Interviewer: The target is a surface-adhesin E family protein from an unclassified Sphingopyxis.

Target sequence: MNIIGALSASILLAAAGTASEGWRFVDTGSSNDGIVSAYYVDSYSVVRNGDTVRFRTTTIFNRTTADRDWDRSITTREGSCAAKASAILTNDYYNHGKLLEHNTDPGEVRTHSEGSMMHGAMSMVCGDEAYAGPVVADPVASANAEFAKLGG

Starting nanobody, numbered sequentially rather than by an antibody scheme: EVQLVESGGGLVQPGGSLRLSCAASGRTSSVFLMGWYRQAPGKGRELVAGITAVFGSTGYADSVKGRFTISRDNAKNTLYLQMNSLRPEDTAVYYCAFFVISPSPSKAEAVTYWGQGTLVTVSS

Designer: All structures and outcomes here come from computation, not measurement.

Interviewer: The first round pairs T52N in the binder's CDR2 with A108Q in CDR3. Do they hurt binding?

Designer: Yes, they are predicted to hurt it, so the starting design remains our baseline. Neither version has a reliable placement on the target, so contacts cannot explain why.

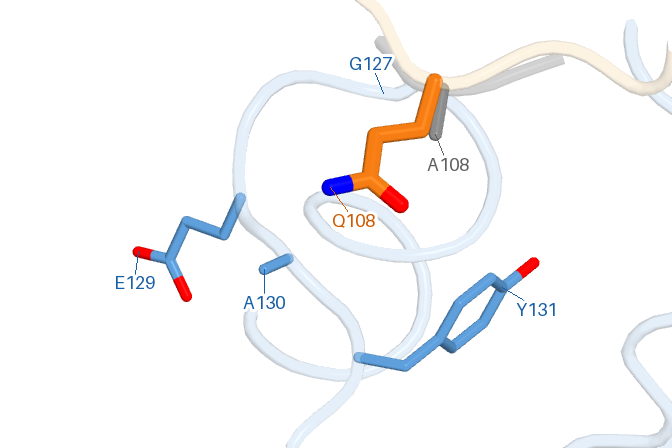
A108Q, with the old side chain in gray overlaid on the new pose, the new one in orange, and target Gly127, Glu129, Ala130 and Tyr131 in blue. Only one of the repeated predictions is pictured each time, with dashes for its possible hydrogen bonds; the text follows the consensus of the predictions, so the two can differ.

Interviewer: Is V54T, in CDR2, predicted to improve on the baseline?

Designer: No, it is roughly equal and is not kept. Threonine replaces one of valine's methyl groups with a hydroxyl, and the binder's placement stays uncertain.

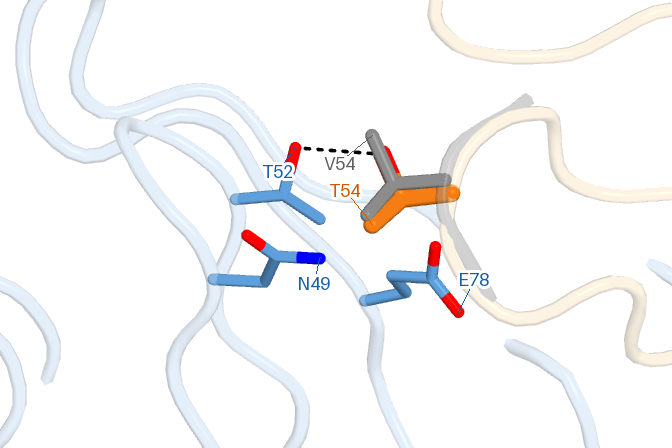
V54T beside target Asn49, Thr52 and Glu78.

Interviewer: Could F32D in CDR1, with S57V in CDR2, weaken the interaction?

Designer: Yes, it is expected to weaken, and both are dropped. An aromatic ring becomes an acid and a hydroxyl gives way to hydrocarbon, but without a trustworthy pose the cause is unclear.

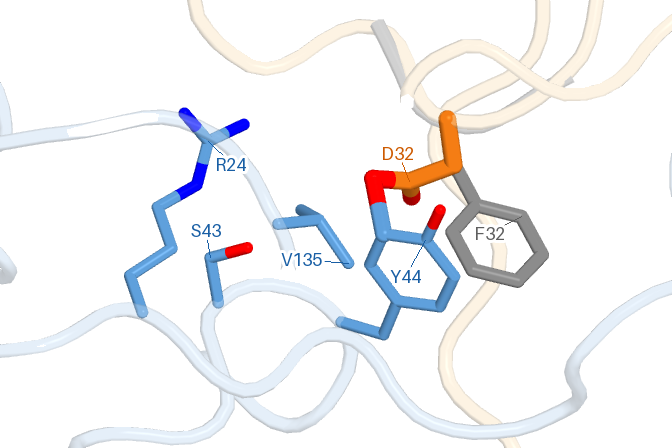
F32D, overlaid on the new pose, with target Arg24, Ser43, Tyr44 and Val135.

Interviewer: Does F55Y, in CDR2, lose or gain affinity against the baseline?

Designer: It loses predicted affinity, so binder Phe55 stays. Tyrosine adds only a hydroxyl, and the poses are too doubtful to show why that matters.

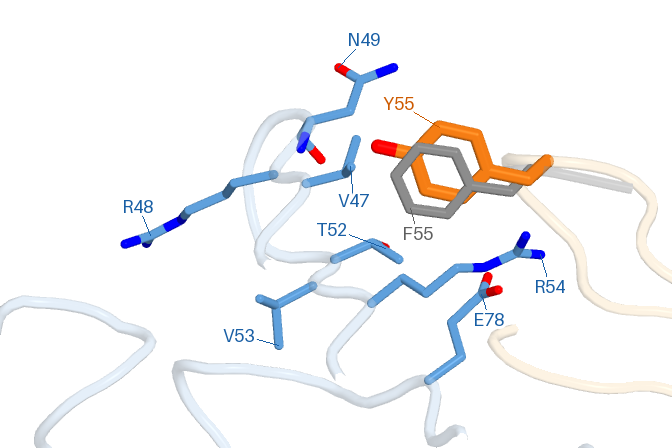
F55Y among target Val47, Arg48, Asn49, Thr52, Arg54 and Glu78.

Interviewer: Does I101F, in CDR3, hurt binding?

Designer: Yes, modelled binding suffers, and binder Ile101 remains. The ring may be too bulky, though neither complex is dependable enough to confirm that.

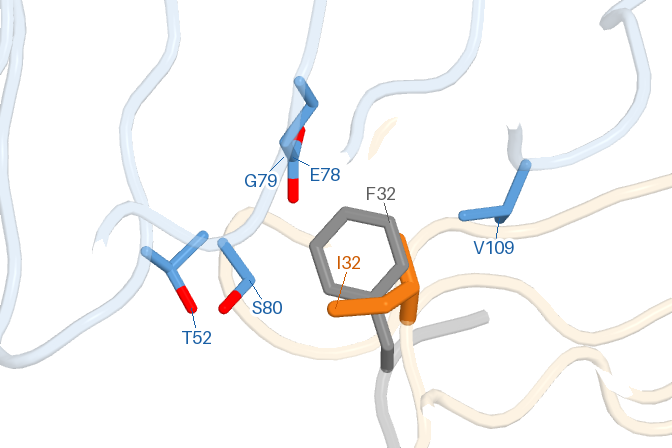
I101F with target Ser80, Ala83, Ala85, Val109 and Thr111.

Interviewer: Is F55G, in CDR2, a predicted improvement?

Designer: No, a step backward, and it is discarded. Glycine removes the aromatic surface and can loosen the loop. Either could matter, but the binding geometry is unresolved.

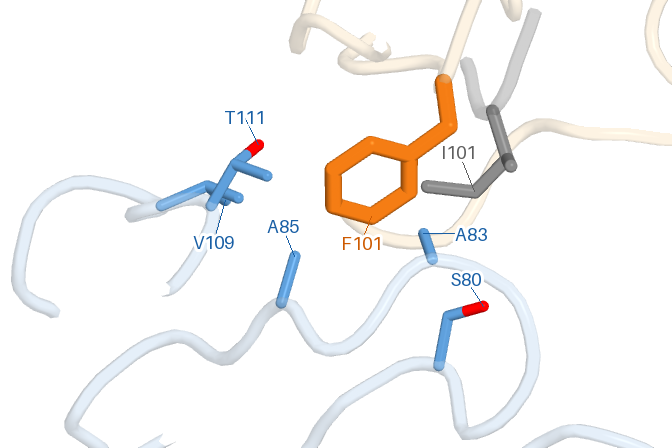
I101F is shown near target Ser80, Ala83 and Val109.

Interviewer: Could F99Y and E109T, both in CDR3, weaken the interaction?

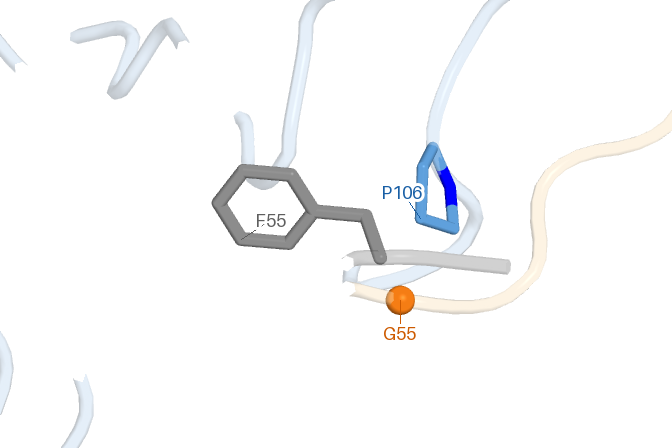
F55G, overlaid on the new pose, with target Pro106.

Designer: Unlikely; they are predicted to strengthen it, and both enter the baseline. The previously uncertain binder now has a credible pose, with its Tyr99 resting against target Val109 and its Thr109 making no lasting contact. Packing may help, as may removing an acid when the target site carries several, but the two mutations cannot be judged separately.

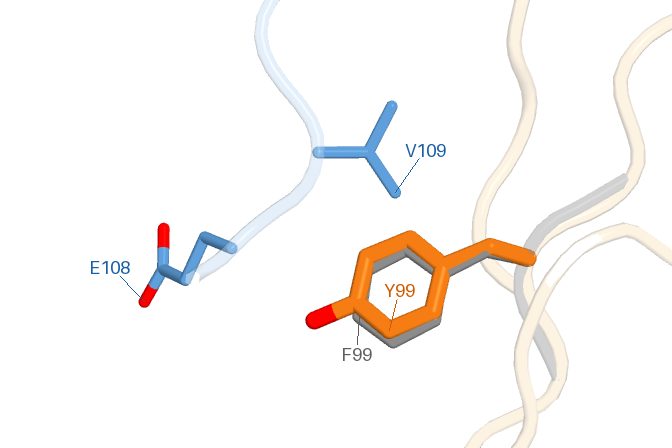
F99Y, overlaid on the new pose, with target Glu108 and Val109.

Interviewer: Does S57P, in CDR2, lose or gain affinity?

Designer: It loses computed affinity and is dropped. Binder Ser57 hydrogen-bonds to target Arg54 and lies against target Leu89, whereas the proline variant cannot be placed reliably. Proline lacks the hydroxyl and restricts the backbone, and either change may contribute.

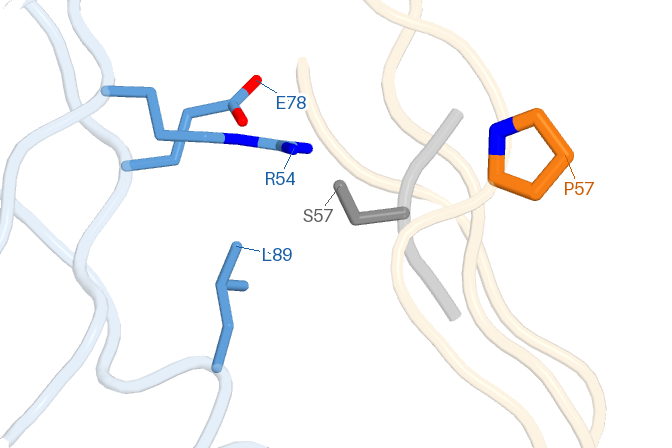
S57P with target Arg54, Glu78 and Leu89.

Interviewer: Does K107G, in CDR3, hurt binding?

Designer: No, it helps predicted binding greatly and joins the baseline. Neither lysine nor glycine here holds a steady contact with the target, but binder Lys65 gains a salt bridge to target Asp105. The benefit therefore looks indirect, perhaps because glycine lets the loop bend and the binder settle differently.

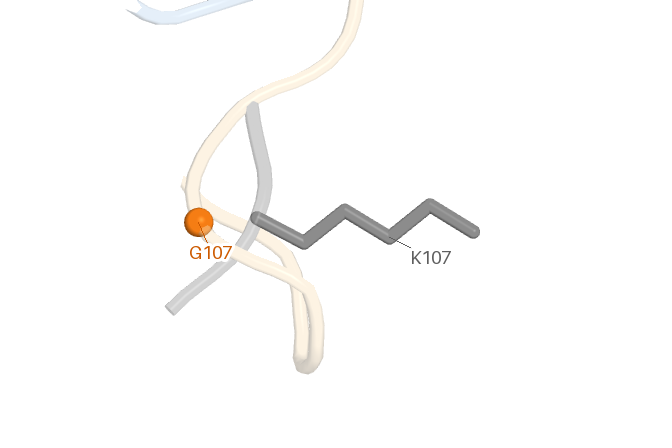
K107G, with no target residue near enough to draw.

Interviewer: Is F32L, in CDR1, predicted to improve on that baseline?

Designer: Yes, an improvement, and it is carried forward. Binder Phe32 touches target Glu78, Gly79 and Val109, while leucine keeps only Gly79 and Val109. Binder Tyr37 gains a hydrogen bond to target Glu108, and binder Ser57 leaves target Leu89. The smaller hydrophobic side chain may let the surrounding surfaces fit better.

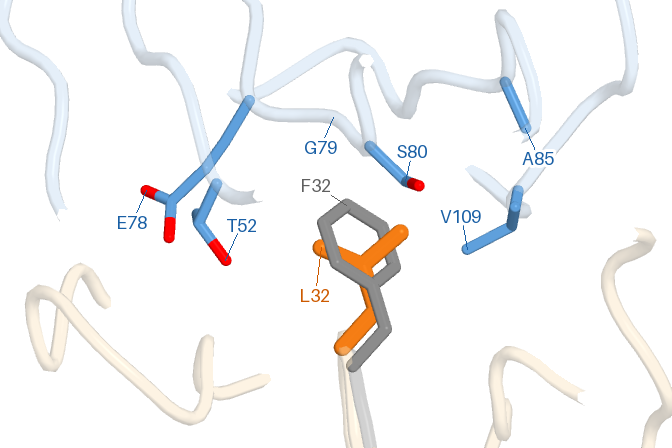
F32L among target Glu78, Gly79, Ser80 and Val109.

Interviewer: Could V54T in CDR2, with S106G in CDR3, weaken the interaction?

Designer: Unlikely; it is expected to stay similar, and neither is kept. Binder Thr54 retains valine's packing against target Asn49 and Thr52 and adds a hydrogen bond to the latter. Binder position 106 has no persistent target contact either way.

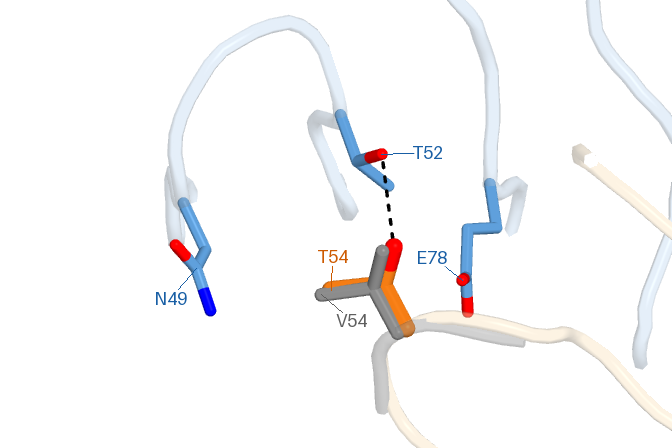
V54T near target Asn49, Thr52 and Glu78.

Interviewer: Does L32I, in CDR1, lose or gain affinity?

Designer: It loses a great deal of predicted affinity, so binder Leu32 stays. Isoleucine still reaches target Val109 but no longer Gly79. The binder's framework suffers too: Tyr37 stops packing against target Glu108, Leu47 leaves target Gly107, and Tyr60 loses its backbone hydrogen bond with target Thr104. Leucine and isoleucine are the same size, so shape probably matters, with isoleucine branching closer to the backbone.

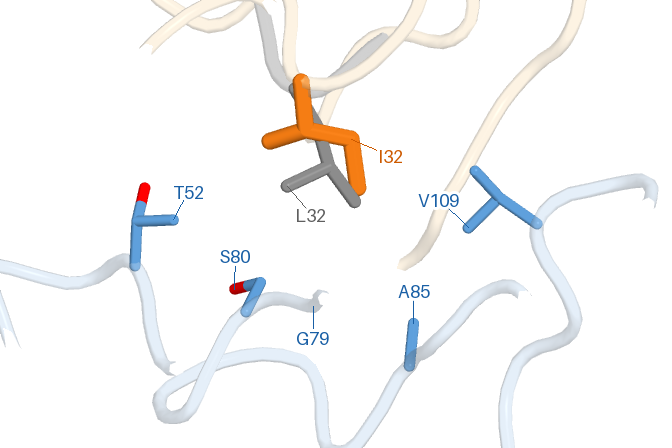
L32I with target Gly79, Ser80, Ala85 and Val109.

Interviewer: Does V54T alone hurt binding in this baseline?

Designer: No, predicted binding is essentially unchanged, and valine stays. Threonine again preserves the packing against target Asn49 and Thr52 and hydrogen-bonds to the latter. That bond may only repay the cost of taking the hydroxyl out of water.

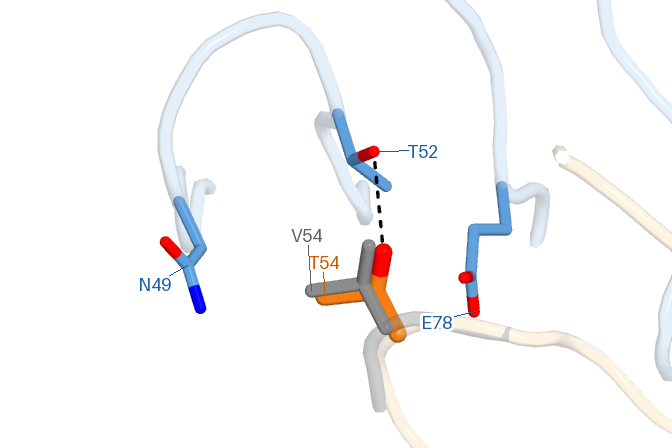
V54T alongside target Asn49, Thr52 and Glu78.

Interviewer: Is V54A, at the same CDR2 position, a predicted improvement?

Designer: No, a step backward, so it is set aside. Alanine touches target Thr52 but loses Asn49, and binder Tyr60 loses its backbone bond to target Thr104. Since valine and threonine perform alike, filling the space seems more important than polarity.

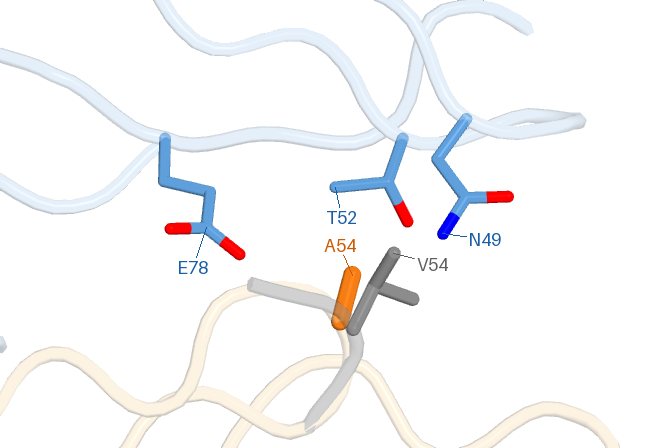
V54A beside target Asn49, Thr52 and Glu78.

Interviewer: Could T52I, in the binder's CDR2, weaken the interaction?

Designer: Yes, it is predicted to weaken it sharply and is not kept. Binder Thr52 packs against target Glu78 and hydrogen-bonds to it, while the isoleucine variant has no dependable placement. The acid probably favors a compact hydroxyl partner. That fits the earlier loss involving asparagine, although another mutation accompanies that one.

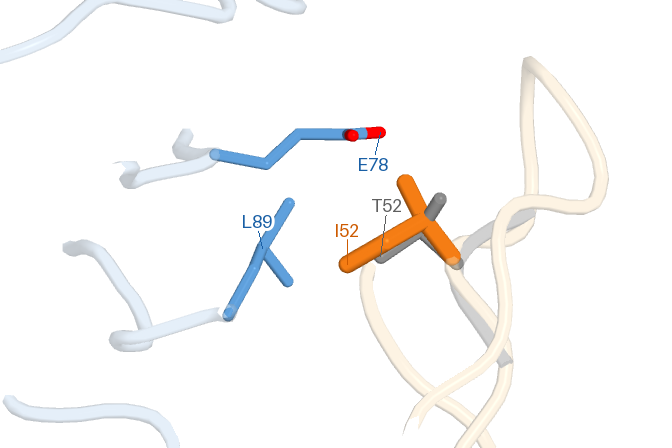
T52I, overlaid on the earlier design's pose, with target Glu78 and Leu89.

Interviewer: Does L33R in CDR1, with S57T in CDR2, lose or gain affinity?

Designer: It loses heavily in modelled affinity, leaving the baseline unchanged. Binder position 33 trades packing against target Val109 for a hydrogen bond to the backbone of target Gly107, and binder Leu47 loses contact with that glycine. Binder Thr57 keeps serine's bond to target Arg54 and adds contact with target Leu89. A long, charged arginine in a hydrophobic spot could be costly, but the pairing prevents assigning blame.

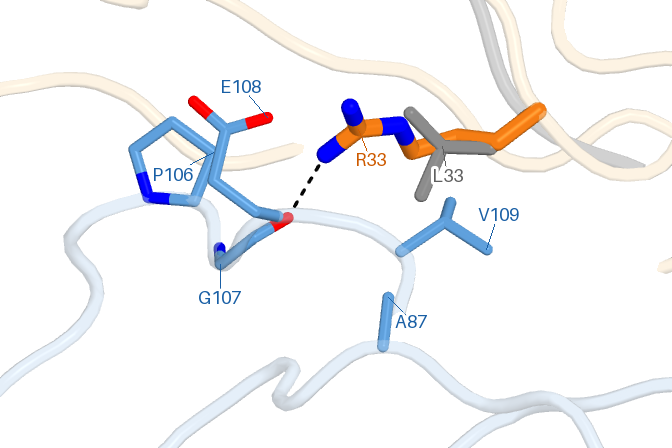
L33R with target Ala87, Pro106, Gly107, Glu108 and Val109.

Interviewer: Which design is best overall?

Designer: The one carrying F32L, F99Y, K107G and E109T. It is predicted to be far better than the start, with a confidently modelled interface.

Final sequence: EVQLVESGGGLVQPGGSLRLSCAASGRTSSVLLMGWYRQAPGKGRELVAGITAVFGSTGYADSVKGRFTISRDNAKNTLYLQMNSLRPEDTAVYYCAFYVISPSPSGATAVTYWGQGTLVTVSS

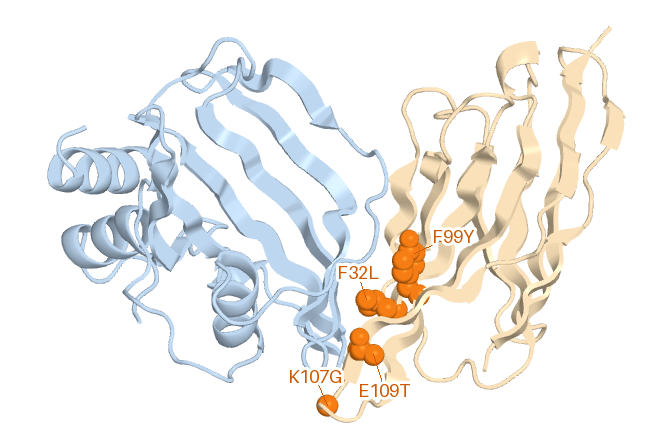
The final complex, with the target pale blue, the binder pale orange and side chains that differ from the start as orange spheres.

Interviewer: What does this target want from a binder?

Designer: The predictions favor hydrophobic packing around target Val109, supplied by binder Leu32, Leu33 and Tyr99. The framework holds the same target loop: binder Tyr37 hydrogen-bonds to target Glu108, binder Leu47 covers target Pro106 through Glu108, and binder Tyr60 and Lys65 hydrogen-bond to target Thr104.

In CDR2, they favor small hydroxyl side chains at binder positions 52 and 57, facing target Glu78 and Arg54 respectively. Binder position 54 suits valine or threonine, and binder Phe55 spreads its ring across a patch including target Val47, Asn49 and Arg54. In CDR3, binder Ile101 and Ala108 meet the surface around target Ala83, while glycine is favored over lysine at binder position 107 despite making no steady contact.

On the binder, the predictions disfavor isoleucine at 32 or 52, alanine at 54, tyrosine or glycine at 55, proline at 57 and phenylalanine at 101. Charged residues at 32 and 33 are suspect, though they appear only in paired mutations.